Biochemist: The target is an SRPBCC family protein from Cystobacterineae.

Target sequence: MRRDKRLRFASVLTAVGTGGLAAYWLILRPWHLRWGATQEEFTRPMPGDELVQRPFYVSNRAITVRARPEAIWPWLVRLGVGSQGFYSYEWMERLAGLRISTVEHLLPEFQTLEPGDTIPTGRGLHLPVRAVEPYGSLVVGSRPEEPPGQSQVSWSLGLYPQNGFTRMVSRVRTSYFWRPGDPLVAFFLGPLHFLMERKMLLGIRQRAEALEAGLDKPMEATVSA

Starting minibinder sequence: SARAAVIKLFENLLALIEKYDAEFDEVKIEAGDDKELLEELFDEVSDDFYEDVDDEVEAFLAQ

Structural biologist: All the structures and binding effects here are computed predictions, not laboratory measurements.

Biochemist: Is the binder's Asp54Ser mutant predicted to outperform the starting sequence at binding?

Structural biologist: Yes, it is. Asp54, in the binder's second helix, has no stable partner, whereas serine rests against target Arg8. Binder Asp47 also gains a salt bridge to target Arg6, and binder Tyr50 and Glu58 meet target Arg6 and Val12, respectively. The smaller side chain may let this helix settle closer. This mutant becomes the parent sequence, the best so far, on which further changes are made.

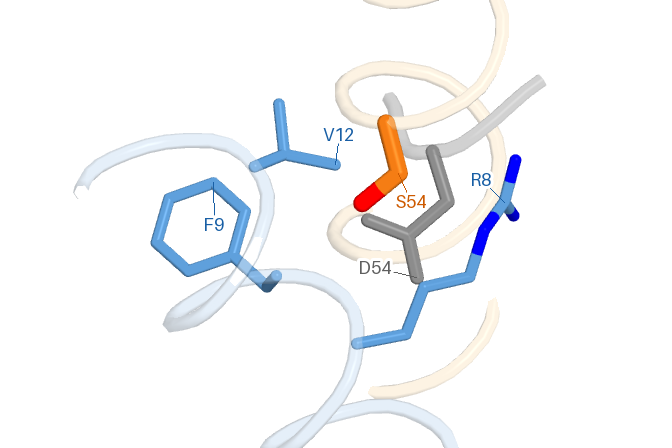
Asp54Ser is shown with the old side chain in gray, the new one in orange, and target Arg8, Phe9 and Val12 in blue. Only one of the repeated predictions is pictured each time, with dashes for its possible hydrogen bonds; a bond that most other predictions lack is treated as absent in the text.

Biochemist: If the binder carried Phe10Ala, would its predicted binding get stronger?

Structural biologist: Yes, it would. Phe10, in the first helix, touches target Leu28, Trp31 and Phe194, while alanine reaches only Trp31. Binder Glu11 and Leu14 also lose their packing against that tryptophan. These losses don't explain the gain, though the bulky ring may crowd the interface. Ala10 joins Ser54 in the parent sequence.

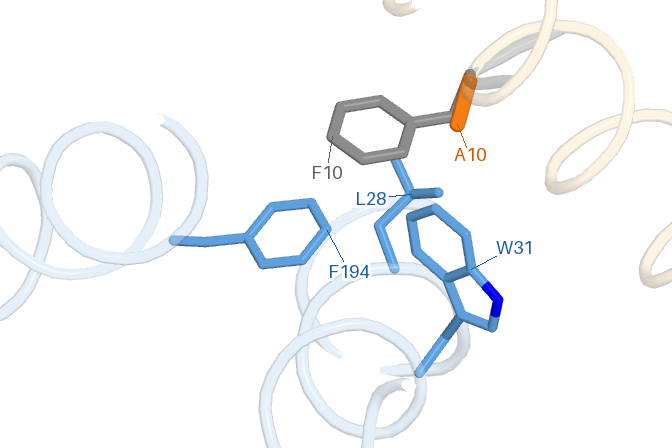
Phe10Ala is shown beside target Leu28, Trp31 and Phe194.

Biochemist: Is modelled binding diminished in the mutant with Glu18Arg and Phe24Leu?

Structural biologist: Yes, greatly. In the parent's first helix, Glu18 forms a salt bridge with target Arg198, and Phe24 lies against target Trp91. The mutant cannot be placed reliably on the target, so its contacts are unknown. Repulsion between arginines and loss of aromatic packing are both plausible, but their effects can't be separated. Neither change is kept.

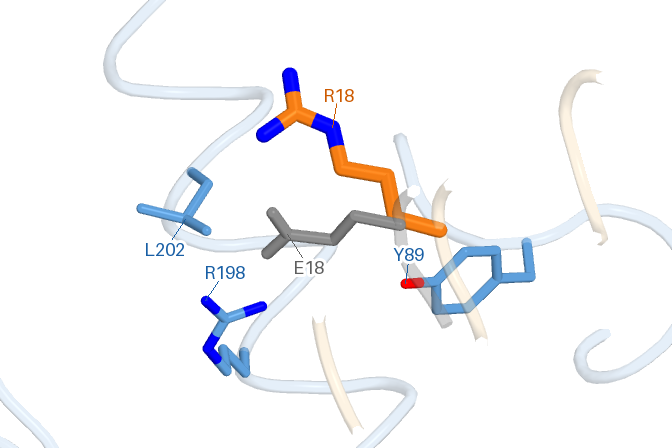
Glu18Arg is shown near target Tyr89, Arg198 and Leu202.

Biochemist: What does Asp21Tyr do to predicted affinity?

Structural biologist: It reduces it. Asp21, in the first helix, touches target Tyr89, hydrogen-bonds to Trp91 and forms a salt bridge with Lys199. Tyrosine lies against those residues and bonds to the backbone of target Glu90, but gives up the original polar links. Binder Glu18 picks up Lys199, yet binder Ile17 loses target Met92, and binder Tyr20 and Phe24 lose Trp91. The aspartate probably holds this whole patch in register, and it stays.

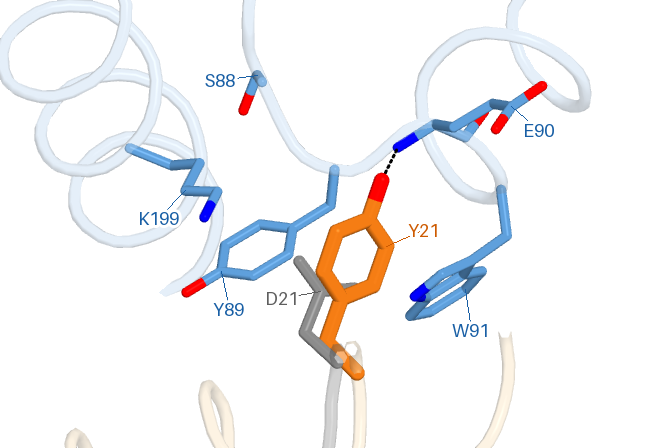
Asp21Tyr is shown among target Tyr89, Glu90, Trp91 and Lys199.

Biochemist: Weaker or stronger in the predictions: the binder with Ile17Ala?

Structural biologist: Weaker. Ile17, in the first helix, nestles against target Tyr89, Met92 and Leu195. Alanine only grazes target Tyr89, Trp91 and Met92. A methyl group seems too small to fill this hydrophobic space, and the parent sequence keeps isoleucine.

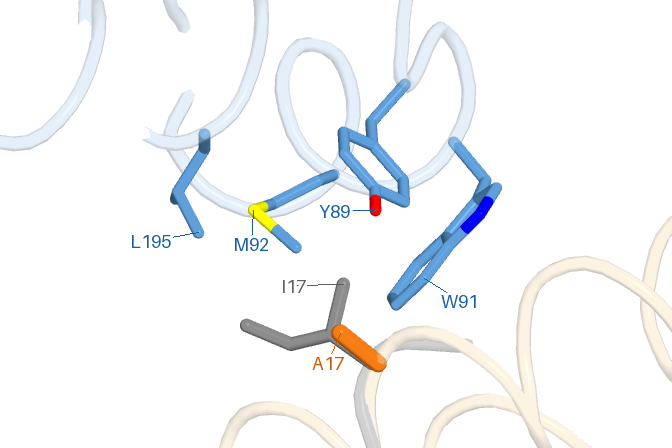
Ile17Ala is shown with target Tyr89, Trp91, Met92 and Leu195.

Biochemist: Does combining Val6Ile and Tyr50Lys enhance computed binding?

Structural biologist: No, it is essentially unaltered. In the first helix, Ile6 keeps valine's contacts with target Ile27 and Leu28 but loses Ala23. In the second, Tyr50 lies against target Arg6 and Phe9; lysine retains Phe9 while bringing a positive charge near Arg6. That looks unfavorable, yet the pair shows no net cost. Neither change is carried forward.

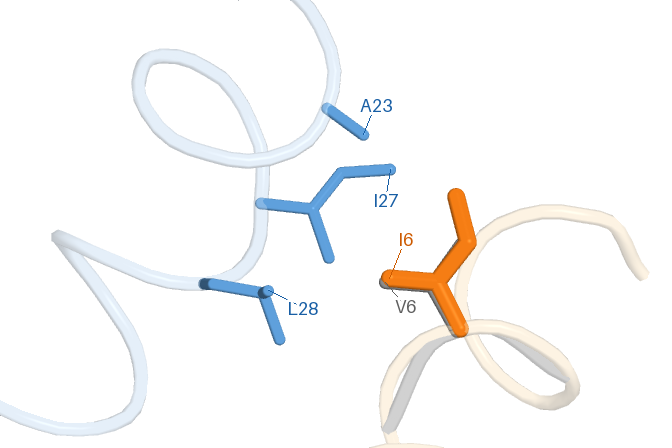
Val6Ile is shown beside target Ala23, Ile27 and Leu28.

Biochemist: Is Val6Ile alone expected to outperform the parent sequence at binding?

Structural biologist: No, they perform alike. Here isoleucine touches target Ala23, Ile27 and Leu28, just as valine does, so this nonpolar patch appears to accept either branched side chain. It also suggests that Tyr50Lys has little effect in the previous mutant. Val6 stays.

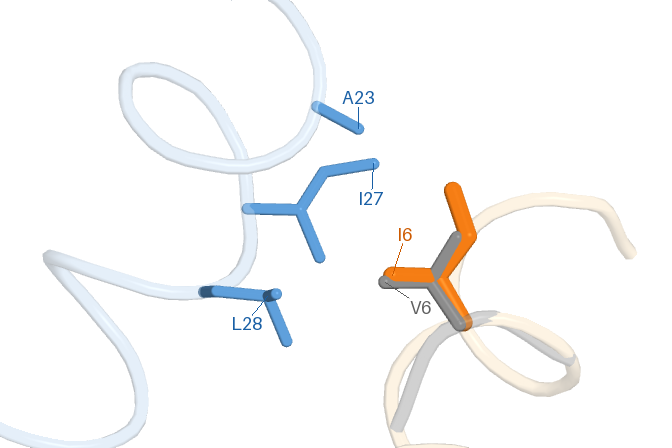
Val6Ile on its own is shown with target Ala23, Ile27 and Leu28.

Biochemist: If the binder carried Asp43Glu, would its modelled binding get stronger?

Structural biologist: No, it would stay about the same. Asp43, in the second helix, only brushes target Arg2, while the longer glutamate forms a salt bridge with target Arg6. Such pairs often gain little when they compete with water, which may be the case here. The change is not kept.

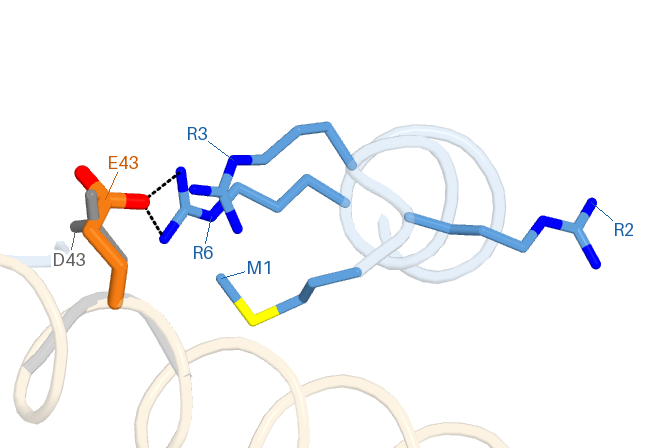
Asp43Glu is shown near target Met1, Arg2, Arg3 and Arg6.

Biochemist: Is predicted binding diminished with Asp47Glu and Ser54Lys together?

Structural biologist: Yes, it is. In the parent's second helix, Asp47 touches target Lys5 and forms a salt bridge with Arg2, while Ser54 meets target Arg8. Neither replacement holds a lasting contact, and binder Asp48 and Glu51 lose their salt bridges to Lys5. A long, positive lysine may suit this basic stretch poorly, although the glutamate could share the blame. Both are dropped.

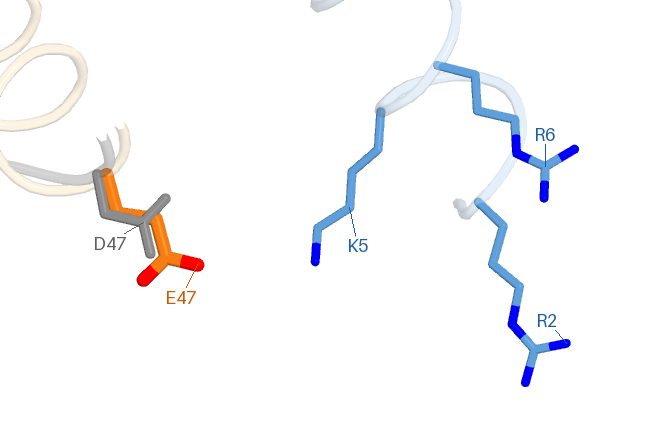
Asp47Glu is shown with target Arg2, Lys5 and Arg6.

Biochemist: What does Asp21Val do to computed affinity?

Structural biologist: It reduces it sharply. Valine still touches target Tyr89 and Trp91, but cannot supply aspartate's hydrogen bond to Trp91 or salt bridge to Lys199. As with tyrosine, binder Ile17 loses target Met92, and binder Tyr20 and Phe24 lose Trp91. New contacts from binder Glu11 to target Trp31, and binder Glu18 to Tyr89 and Lys199, don't compensate. Both replacements point to the value of Asp21's polar links, and it stays.

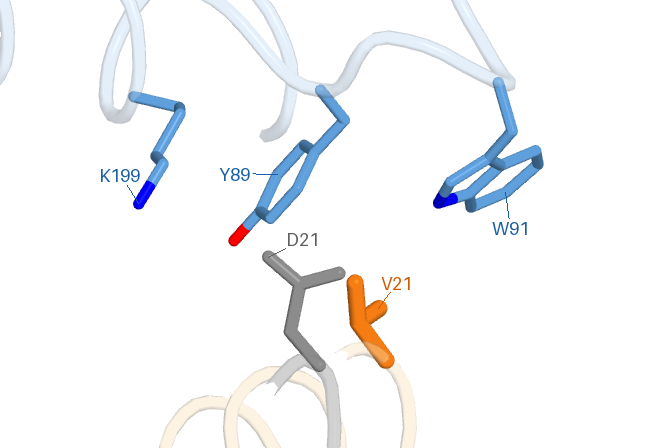
Asp21Val is shown beside target Tyr89, Trp91 and Lys199.

Biochemist: Is binding predicted to be weaker or stronger with Glu11Trp and Phe49Leu?

Structural biologist: Weaker. In the first helix, Trp11 leans on target Trp31, which glutamate hardly reaches. In the second, Leu49 touches target Trp91, as phenylalanine does. Binder Glu18 gains target Tyr89 and Lys199, but binder Tyr20 loses Trp91. Poorer packing around Trp91 might be responsible, though neither change is isolated. The parent sequence stands.

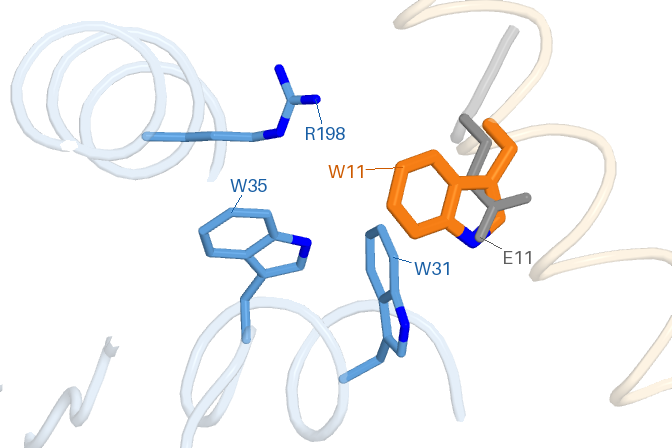
Glu11Trp is shown near target Trp31, Trp35 and Arg198.

Biochemist: Does Leu14Val enhance modelled binding?

Structural biologist: No, it is about the same. Leu14, in the first helix, contacts target Phe194 and Arg198. Valine keeps Arg198 and trades Phe194 for its neighbor Leu195, while binder Ile17 gains target Trp91. One hydrophobic contact seems to substitute for another. Leucine is retained.

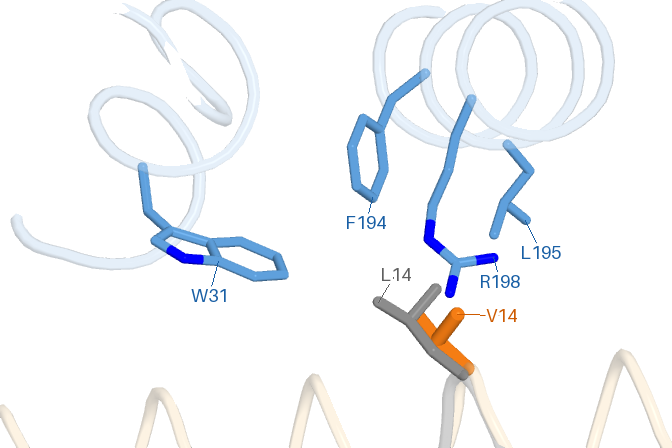
Leu14Val is shown among target Trp31, Phe194, Leu195 and Arg198.

Biochemist: Is the mutant with Glu40Lys and Glu44Asp predicted to bind better than the parent sequence?

Structural biologist: No, they perform alike. Both positions are in the second helix. Residue 40 has no consistent target partner with either charge. Asp44 forms a salt bridge with target Arg2, which Glu44 only skims, but this apparently peripheral link brings no evident benefit. Neither change is kept.

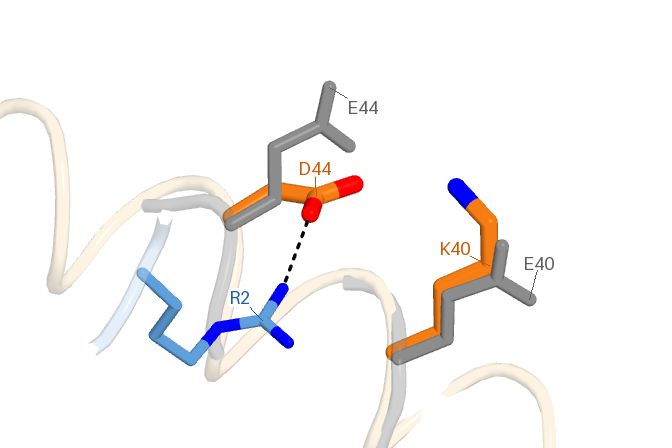
Glu44Asp and Glu40Lys are shown with target Arg2.

Biochemist: If the binder carried Glu44Phe, would its computed binding get stronger?

Structural biologist: No, it would hardly move. Glutamate's faint contact with target Arg2 disappears, and the ring finds no stable partner. Together with the aspartate result, this suggests that position 44 contributes little. Glu44 remains.

{FIG14 }
Biochemist: Is predicted binding diminished with Arg3Lys and Asp55Glu in the binder?

Structural biologist: No, it is much the same. In the first helix, lysine lies against target Ile27 as arginine does, probably through its hydrocarbon stem. In the second, Asp55's salt bridge with target Arg8 fades to a glancing contact with glutamate, at no apparent net cost. The parent sequence is unchanged.

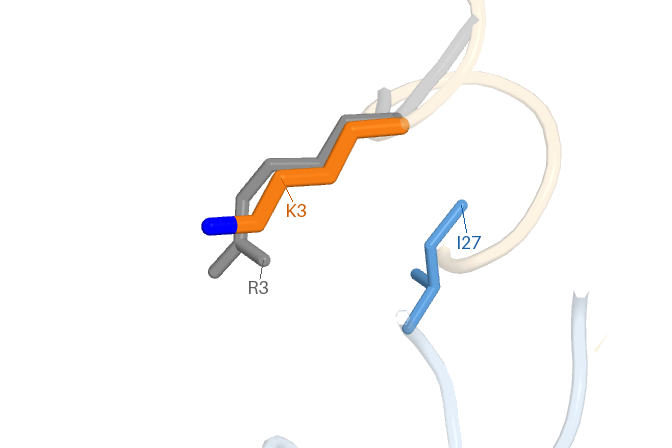
Binder Arg3Lys is shown beside target Ile27.

Biochemist: Returning to Glu44Phe, what does it do to expected affinity?

Structural biologist: It leaves it about where it is. Trading a faint contact with target Arg2 for none at all seems to cost little in this part of the second helix, and the change is not kept.

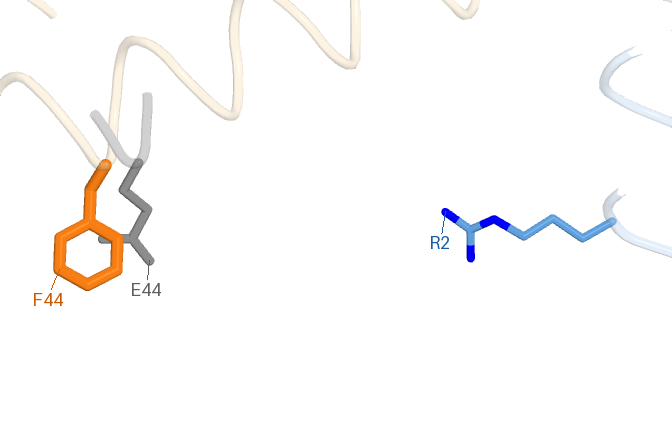
Glu44Phe is shown near target Arg2.

Biochemist: Weaker or stronger in the predictions: the binder with Glu18Asp and Leu38Tyr?

Structural biologist: Stronger. In the first helix, Asp18 preserves the salt bridge to target Arg198 with a shorter side chain. In the second, Tyr38 just brushes target Arg94, where leucine has no regular partner. A less flexible salt bridge or the added edge contact might help, but neither change can take the credit alone. Both enter the parent sequence.

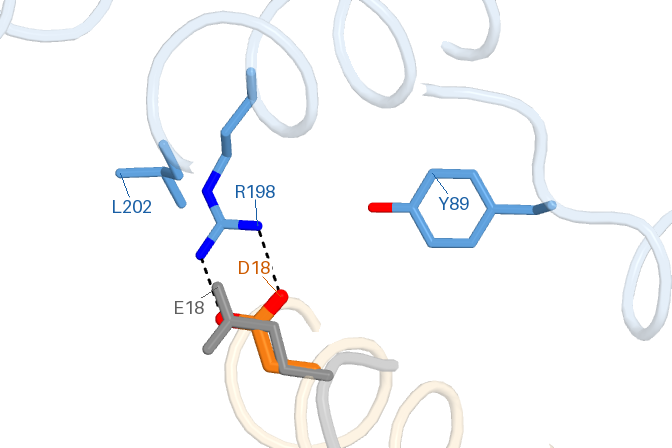
Glu18Asp is shown with target Tyr89, Arg198 and Leu202.

Biochemist: Does Asp55Asn enhance modelled binding?

Structural biologist: No, it is essentially unaltered. In the second helix, the salt bridge to target Arg8 becomes a hydrogen bond, and binder Asp43 gains a salt bridge to target Arg6. A neutral polar group appears sufficient here, but Asp55 stays.

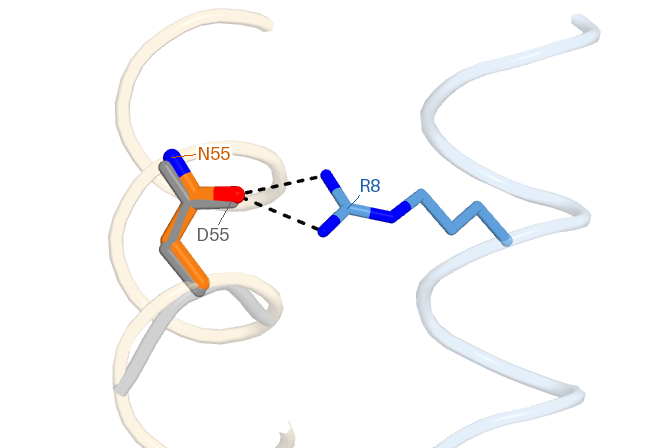
Asp55Asn is shown beside target Arg8.

Biochemist: Is the mutant with Tyr20Met and Asp48Gln expected to outperform the parent sequence at binding?

Structural biologist: No, they perform alike. In the first helix, methionine covers target Trp91 as tyrosine does. In the second, Gln48 gives up aspartate's marginal contact with target Lys5. Binder Ile17 shifts from target Met92 to Trp91, and binder Phe24 gains target Glu90, so the packing seems to adjust. Neither change is kept.

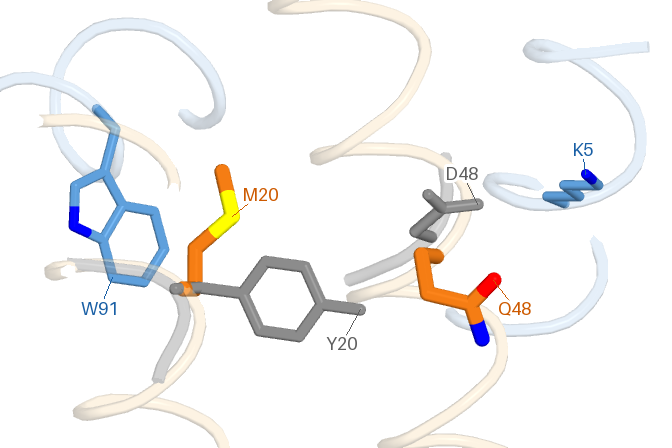
Tyr20Met and Asp48Gln are shown with target Trp91 and Lys5.

Biochemist: Which sequence comes out best overall?

Structural biologist: The one carrying Phe10Ala, Glu18Asp, Leu38Tyr and Asp54Ser. It is predicted to bind far better than the start, with a confidently modelled interface.

Final sequence: SARAAVIKLAENLLALIDKYDAEFDEVKIEAGDDKELYEELFDEVSDDFYEDVSDEVEAFLAQ

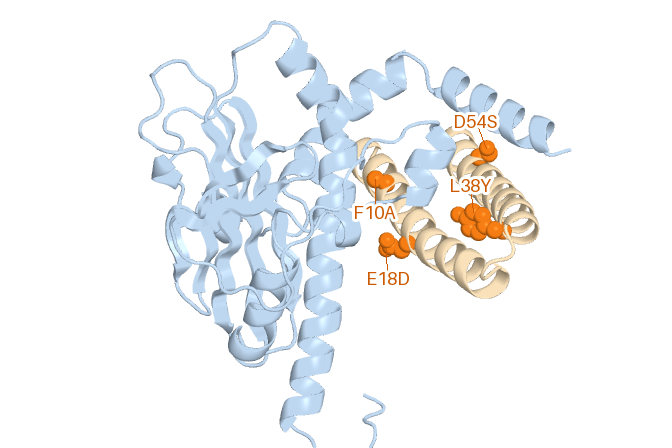
The final complex is shown with the target in pale blue, the binder in pale orange and the side chains that differ from the start as orange spheres.

Biochemist: What does this target want from a binder?

Structural biologist: In the first helix, the predictions favor Asp21 bonding to target Trp91 and Lys199, a substantial hydrophobic residue such as Ile17, and probably an acid at 18 facing target Arg198. Binder Tyr20, Phe24, Phe42 and Phe49 surround Trp91, and methionine appears tolerated at 20. Small residues are favored at 10, against target Trp31, and at 54, against target Arg8. The second helix offers acids to the target's basic amino-terminal stretch, though the changes at 43, 44 and 55 matter little, as do conservative ones at 6 and 14.

The predictions disfavor replacing Asp21 with valine or tyrosine, and shrinking Ile17 to alanine. They also caution against positive charges at 18 and 54, and against combining Trp11 with Leu49, although that evidence comes only from paired changes.